# Recognition of a bacterial P-II protein by a minibinder

The target was a bacterial member of the P-II family of nitrogen regulatory proteins.

Target sequence: MTLPKHPRTLLVIIAEAALEKSLARDVRRLGAHGYTVYDVRGAGHSGIREGSWEADRSIEMKVICEAEVADRIAAHVLAEYGANFGLSLFFAAVDVLRPGKY

Starting sequence of the 86-residue binder: EIRARGGTARLVDDELTATFTGPNALIEVDTPRIRVRVRRLKRFVAVAVEAKDSGAADFLVARLEDGHATADLDVPDRSFPVRVRA

This is the structural model for those sequences.
């Protein structure tokens, strides 16, 4: 017996915490059914983004959706915020069991 | 204390009003009760607020429209409006 698996795209957005509300609105407006967000810490090639106060934190947002929707979201996010805010985006292929939720 | 580059600001009754003189600015407000940071990044205004008694925080990015932006942040049990002109 095998589980019915359906391919979807996982889009991961790492961004400043200040962008969380904006990103949440954007991903829903562009076709995502939902998202997950949590706080992260890390360092990049150009420096370390760390702070003693909550405003200096980064977040990671995960969105599972159809590939076309993920591409649309990524293009918008880069175009809107990429020049002025710290951002990292990447994609992964995933399987979901409940395709209507993604 | 208010520290500002590229603008001015005034805090009255938990309302912050700010005026920016250029496309980039930084305003930091630090009082015994509240910490606020306002950044202008071209057409965006990014606001962070933290209540010092609880450690609760709120963040918002607003877009300047016709030289104005409003950010209404909510730190538990308090509204904290920020009004911006550029």
């Amino acid at each position: 017996m095998t589980l019915p698996k359906h391919p979807r795209t996982l889009l991961v957005i790492i961004a400043e915490a200040a962008l969380e509300k904006s990103l949440a609105r954007d991903v829903r407006r562009l076709g995502a059914h939902g998202y997950t967000v949590y706080d992260v810490r890390g360092a990049g090639h150009s420096g370390i983004r760390e702070g003693s106060w909550e405003a200096d934190r980064s977040i990671e947002m995960k969105v599972i959706c159809e590939a076309e929707v993920a591409d649309r979201i990524a293009a918008h996010v880069l175009a809107e915020y990429g020049a002025n805010f710290g951002l990292s985006l990447f994609f992964a292929a995933v399987d979901v069991l409940r395709p209507g939720k993604y | 204390e208010i520290r500002a580059r590229g603008g001015t600001a005034r805090l009255v009754d938990d309302e912050l009003t700010a005026t920016f003189t250029g496309p980039n600015a930084l305003i930091e407000v630090d009082t015994p009760r509240i910490r606020v940071r306002v950044r202008r990044l071209k057409r965006f205004v990014a606001v962070a607020v933290e209540a010092k008694d609880s450690g609760a925080a709120d963040f918002l990015v607003a877009r300047l429209e016709d030289g104005h932006a409003t950010a209404d942040l909510d730190v538990p049990d308090r509204s904290f409006p920020v009004r911006v002109r550029a």

The target's site combined helical residues (Ala17, Ala18, Leu19, Lys21, Ser22, Glu54, Ala55, Asp56, Glu80, Tyr81 and Asn84) with Glu16 on a strand and Trp53 and Phe85 in loops. All structures and binding effects described here were computed, and none was measured. Each variant was compared with its parent, the best design up to that point.

## 1. Position 35

Binder arginine 35, a strand residue lying against target Trp53, was changed to glutamine. When this mutation was introduced, the predicted complex was weaker, and no reliable pose emerged. Glutamine may have missed the attraction that arginine's positive charge has for an aromatic ring.

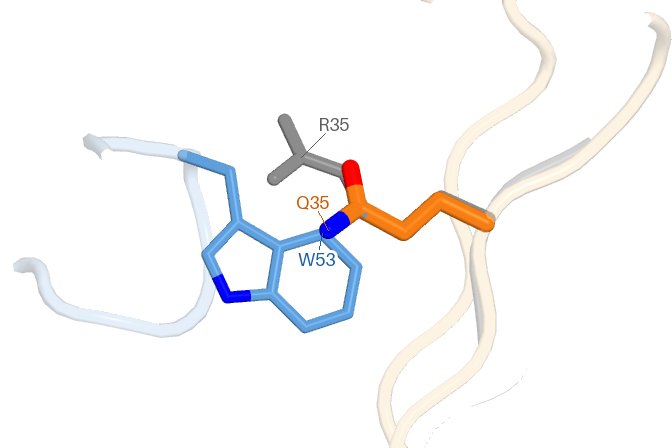
Arginine 35 to glutamine beside target Trp53, with the old side chain in gray, the new one in orange and the target in blue. Each close-up shows one of several predicted models, with close polar atoms joined by dashes; a bond that most other predictions lack is treated as absent in the text.

## 2. Position 37

Arginine 37, on the same binder strand, was changed to glutamate. It had touched target Trp53 and formed a salt bridge with Asp56. The prediction was reduced binding. The binder could not be placed with confidence, plausibly because a negative charge now faced Asp56.

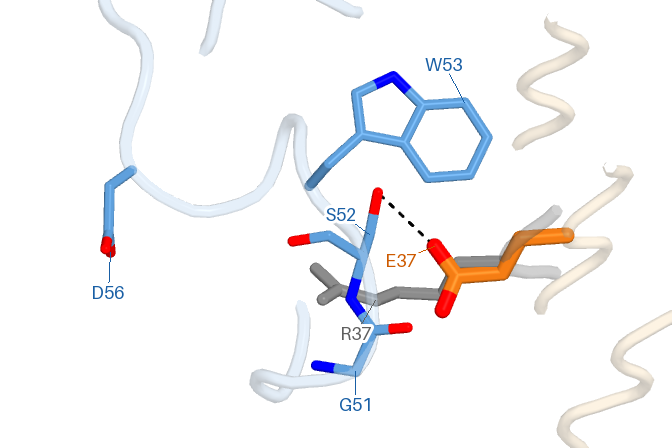
Arginine 37 to glutamate, with target Trp53 and Asp56.

## 3. Positions 46 and 61

Two binder strand mutations were combined: alanine 46 to tyrosine and valine 61 to histidine. The alanine had grazed target Phe85, while the valine rested on Ala18, Leu19 and Phe85. Predicted engagement faded, leaving no dependable pose. Either larger residue might have crowded this nonpolar patch.

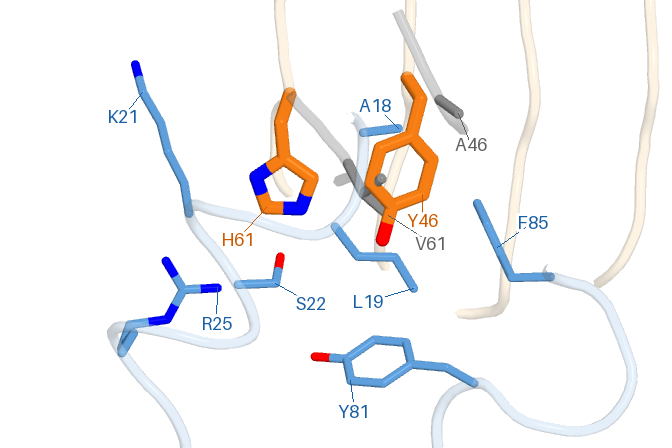
Valine 61 to histidine and alanine 46 to tyrosine, with target Ala18, Leu19 and Phe85.

## 4. Positions 37 and 50

Binder arginine 37, the partner of target Trp53 and Asp56, became tyrosine, and glutamate 50, at the edge of Trp53, became glutamine. Computed binding went down, and the pose was uncertain. Tyrosine cannot form a salt bridge, a possible cause, although the mutations were not separated.

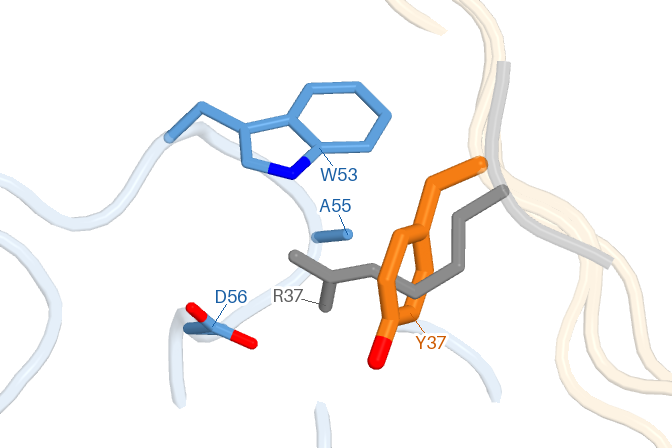
Arginine 37 to tyrosine, with target Trp53, Ala55 and Asp56.

## 5. Positions 43 and 57

Binder arginine 43, a loop residue without a stable target contact, became threonine. Alanine 57, on a strand against target Glu54, became serine. With both introduced, the modelled complex was tighter, and this variant became the parent.

Thr43 hydrogen-bonded to target Asn84 through its side chain and backbone, and the backbones of binder Lys42 and Phe44 also bonded to Asn84. Ser57 formed a hydrogen bond with Glu54. Small hydroxyl-bearing residues seemed to suit these polar partners, though their separate contributions were unresolved.

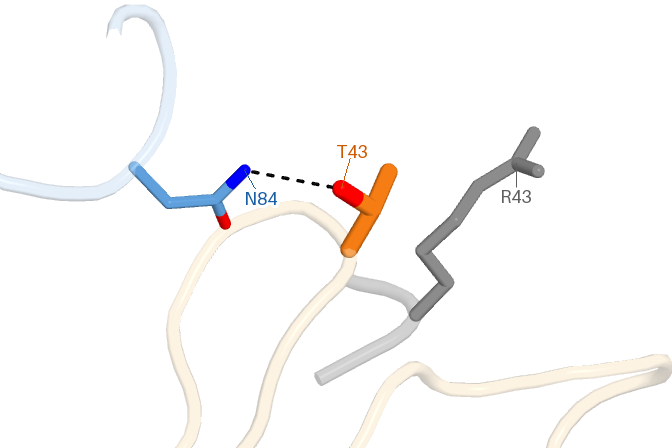
Arginine 43 to threonine, with target Asn84.

## 6. Positions 37 and 57

Binder arginine 37, paired with target Trp53 and Asp56, became lysine, and serine 57, bonded to Glu54, became valine. The calculation indicated reduced binding. Lys37 kept arginine's contacts, but Val57 only brushed Glu54, and binder Phe44 left target Glu80. The missing hydroxyl offered one explanation, though lysine may also have been an imperfect substitute.

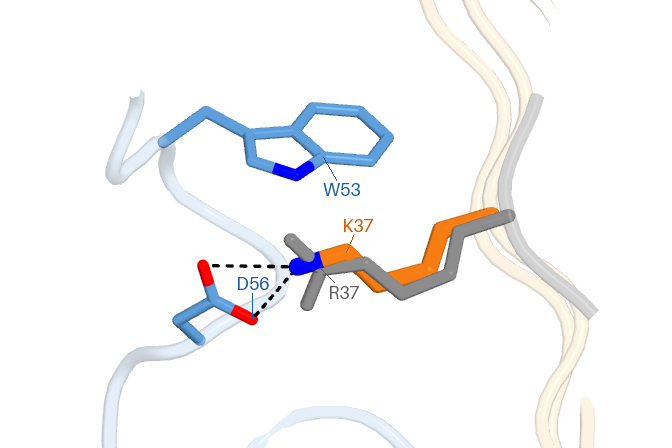
Arginine 37 to lysine, with target Trp53 and Asp56.

## 7. Positions 37 and 48

Binder arginine 37 to lysine was next paired with alanine 48 to leucine. Both original strand residues touched target Trp53, and the arginine also bridged to Asp56. Predicted engagement faded sharply, with no credible pose. Since lysine had preserved its contacts in variant 6, leucine's bulk was the likelier problem.

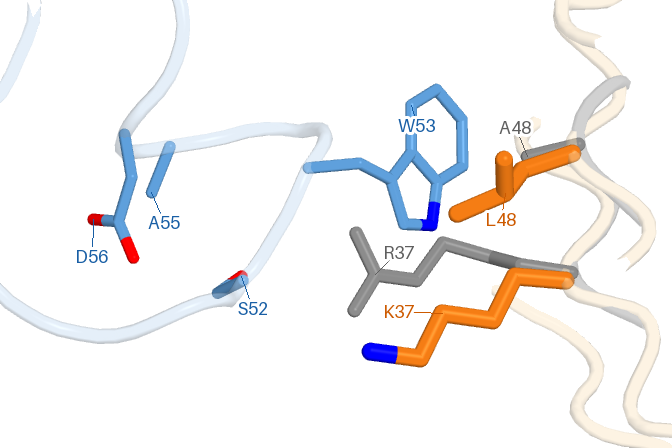
Arginine 37 to lysine and alanine 48 to leucine, with target Trp53, Ala55 and Asp56.

## 8. Position 35

Binder arginine 35, which lay against target Trp53, became valine. Expected binding fell steeply, and no reliable arrangement was found. As with glutamine, the result suggested that the tryptophan favored a long, positively charged neighbor.

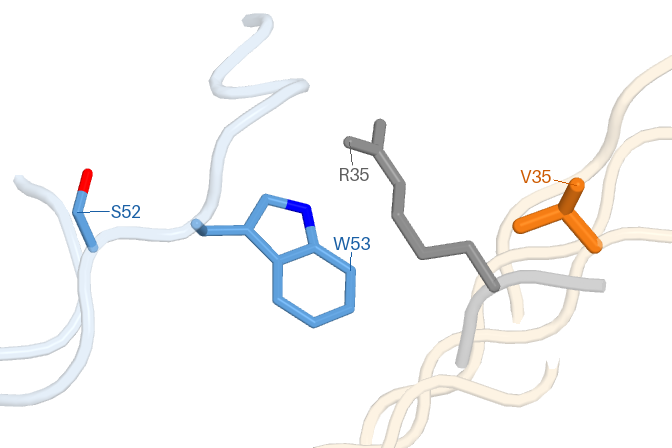
Arginine 35 to valine, with target Ser52 and Trp53.

## 9. Position 58

Binder aspartate 58, a strand residue salt-bridged to target Lys21, became tryptophan. The predicted complex was much weaker. Trp58 found no lasting contact, and although binder Glu50 now lay against target Trp53, this apparently could not replace the charge pair.

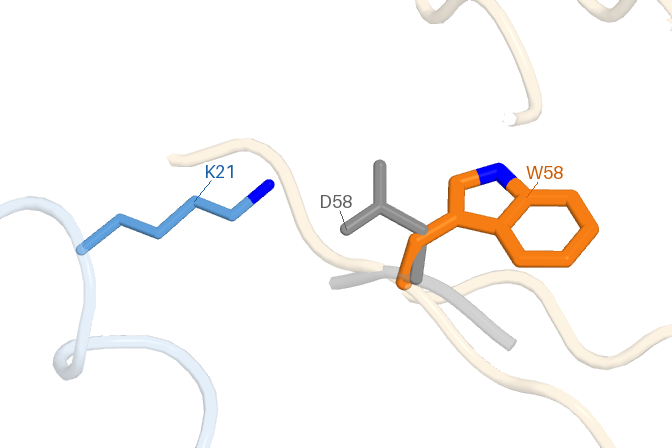
Aspartate 58 to tryptophan, with target Lys21.

## 10. Position 68

Binder histidine 68, a strand residue with no persistent target contact, became tyrosine. The prediction was enhanced binding, and the mutation was carried forward. Tyr68 also stayed clear of the target, so the contacts did not explain the gain.

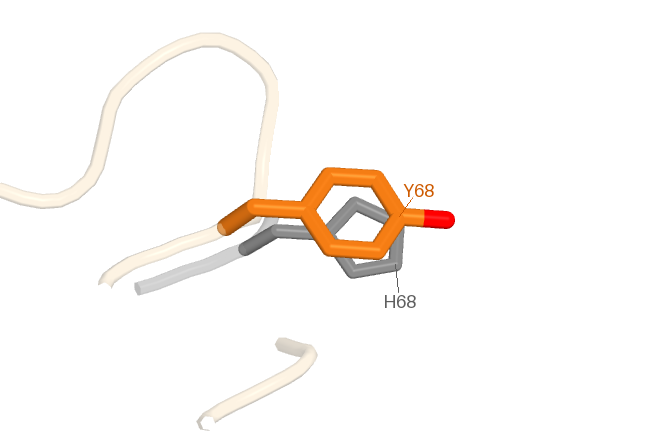
Histidine 68 to tyrosine, with no target residue close enough to be drawn.

## 11. Positions 42 and 43

In the binder's loop, lysine 42 became glycine and threonine 43 became lysine. Both had hydrogen-bonded to target Asn84. Modelled engagement faded. Lys43 formed a salt bridge with target Glu80, and binder Val61 gained a backbone bond to Ser22. However, Gly42 only skimmed Asn84, and binder residues 41, 43 and 44 lost their hold on it, which probably outweighed those additions.

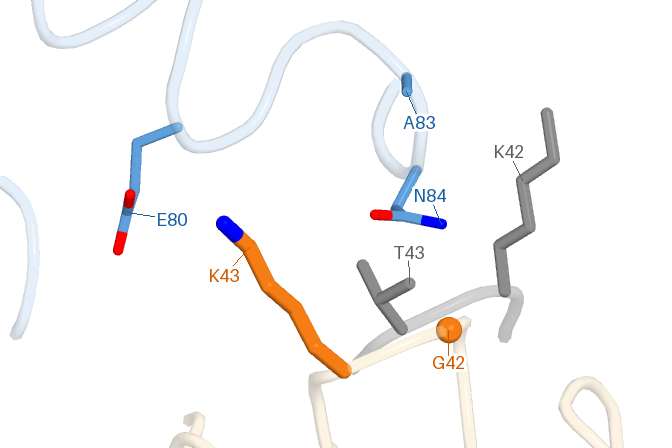
Threonine 43 to lysine and lysine 42 to glycine, with target Glu80 and Asn84.

## 12. Position 43

Binder threonine 43, bonded to target Asn84, was returned to arginine. Computed binding dropped greatly, and the pose became unreliable. Because Ser57 remained, this variant isolated the value of threonine, which likely lay in securing the loop against Asn84.

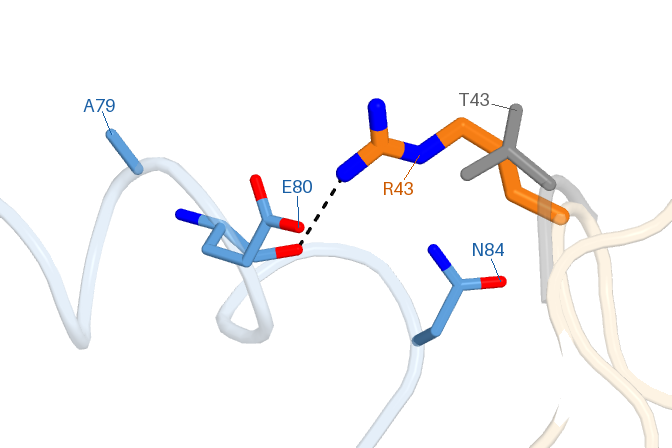
Threonine 43 to arginine, with target Glu80 and Asn84.

## 13. Positions 48 and 61

Binder alanine 48, against target Trp53, became valine, and valine 61, against Ala18, Leu19 and Phe85, became methionine. The modelled complex was far weaker and had no trustworthy pose. Both mutations added bulk, so crowding was plausible, as in variants 3 and 7, but neither could be singled out.

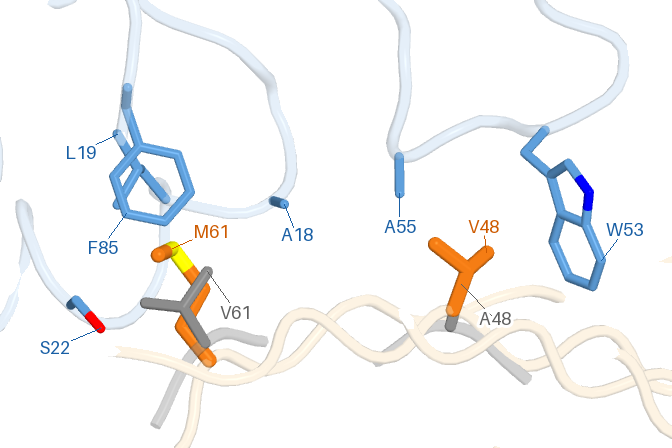
Valine 61 to methionine and alanine 48 to valine, laid onto the parent's pose with target Ala18, Leu19, Trp53 and Phe85.

## 14. Positions 20 and 59

Two binder strand residues changed: phenylalanine 20 to methionine and phenylalanine 59 to serine. The first had no regular target contact, while the second covered target Ala17, Ala18, Glu54 and Ala55. Binding was predicted to improve, and both mutations entered the parent.

Ser59 nestled against Ala18 and Glu54, hydrogen-bonding to the former's backbone and to the latter. Binder Arg37 reached Ala55, and Ala48 reached Glu54 and Ala55. Removing the ring may have allowed a closer approach, although Met20, still without target contact, could also have contributed.

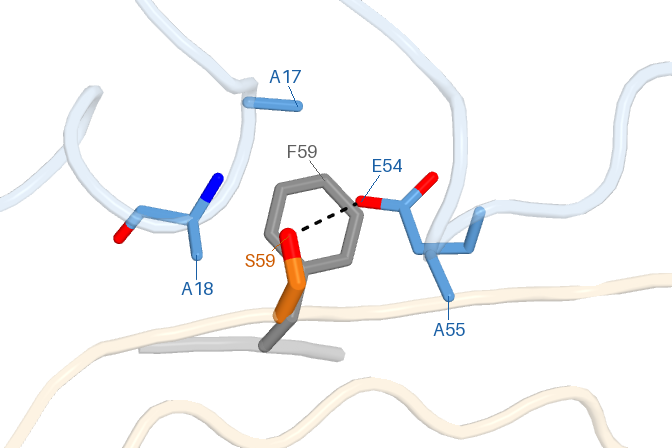
Phenylalanine 59 to serine, with target Ala17, Ala18, Glu54 and Ala55.

## 15. Positions 43 and 61

Binder threonine 43, bonded to target Asn84, became isoleucine, and valine 61 became asparagine. The valine had touched target Ala18, Leu19 and Phe85 and shared a backbone hydrogen bond with Ala18. Predicted engagement faded markedly.

Asn61 kept that bond and the Phe85 contact, adding hydrogen bonds to Ser22 and the Ala18 backbone, but lost its packing on Ala18 and Leu19. Binder Ser59 gained a backbone bond to Glu54. Ile43, lacking a hydroxyl, made no stable contact, and its neighbors lost their bonds to Asn84. Either the released loop or the poorer nonpolar packing could have been responsible.

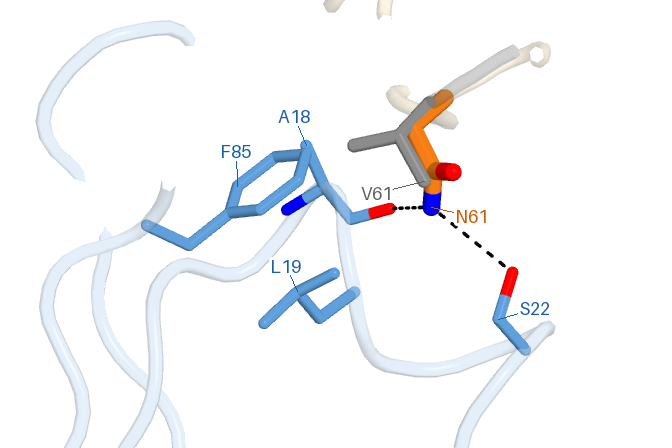
Valine 61 to asparagine, with target Ala18, Leu19, Ser22 and Phe85.

## 16. Positions 35 and 58

Binder arginine 35, against target Trp53, and aspartate 58, paired with Lys21, each became tyrosine. Expected binding went down substantially. Tyr35 and Tyr58 made only glancing contact with Trp53 and Glu54, respectively, and binder Glu50 no longer lay against Trp53. Consistent with the single mutations at both positions, charge seemed more useful here than aromatic surface.

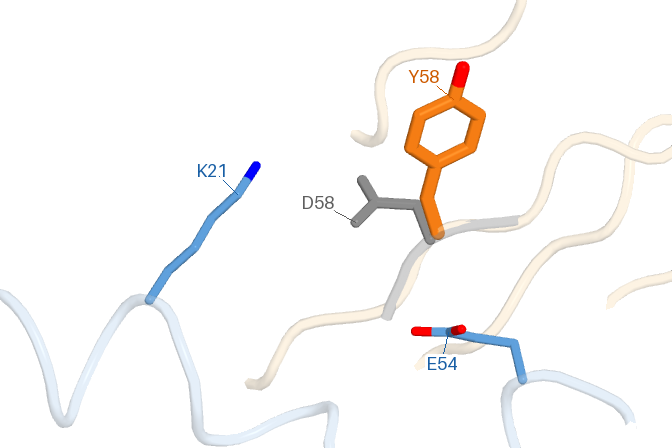
Aspartate 58 to tyrosine, with target Lys21 and Glu54.

## 17. Position 59

Binder serine 59, hydrogen-bonded to target Ala18 and Glu54, became lysine. The predicted complex was weaker. Lys59 touched Ala17 and Ala18 but kept neither bond and formed no salt bridge with Glu54. Binder Glu50 gained a hydrogen bond to Trp53, while Arg37 lost its packing on Ala55, and Ala48 and Ser57 theirs on Glu54. The longer side chain probably held the surfaces apart.

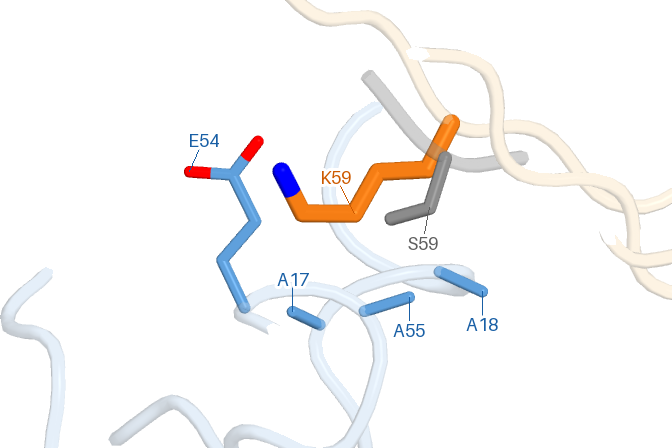
Serine 59 to lysine, with target Ala17, Ala18, Glu54 and Ala55.

## The final design and the target's preferences

Variant 14 was the best overall, with a confidently modelled interface and far better predicted binding than the start. It carried phenylalanine 20 to methionine, arginine 43 to threonine, alanine 57 to serine, phenylalanine 59 to serine and histidine 68 to tyrosine.

Final sequence: EIRARGGTARLVDDELTATMTGPNALIEVDTPRIRVRVRRLKTFVAVAVEAKDSGASDSLVARLEDGYATADLDVPDRSFPVRVRA

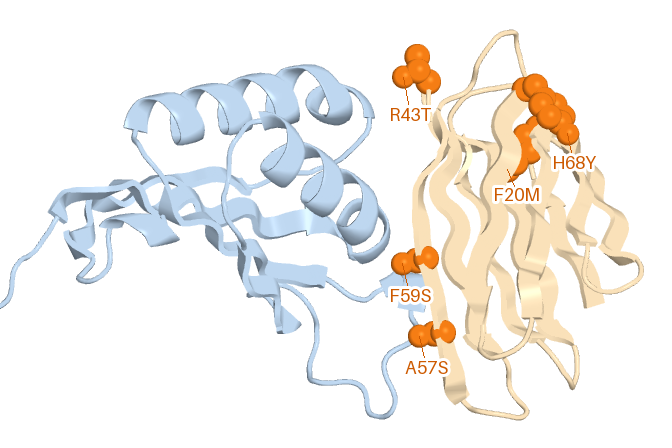
The final complex, with the target in pale blue, the binder in pale orange and the mutated side chains as orange spheres.

The predictions favored binder arginines at 35 and 37 against target Trp53, with Arg37 also pairing with Asp56, and an aspartate at 58 opposite Lys21. They favored small hydroxyl-bearing residues at polar contacts: Thr43 for target Asn84, and Ser57 and Ser59 for Glu54. Compact Ala48 suited target Trp53, and Val61 suited Ala18, Leu19 and Phe85, although these binder positions were varied only in combinations.

Other contacts persisted untested: binder Arg39 and Arg63 formed salt bridges with target Glu16 and Glu80, while Leu41 and Phe44 lay against Phe85. The predictions argued against removing the charges at binder positions 35, 37 and 58, enlarging residues 48, 59 or 61, or trading the loop's hydrogen bonds with target Asn84 for contacts elsewhere.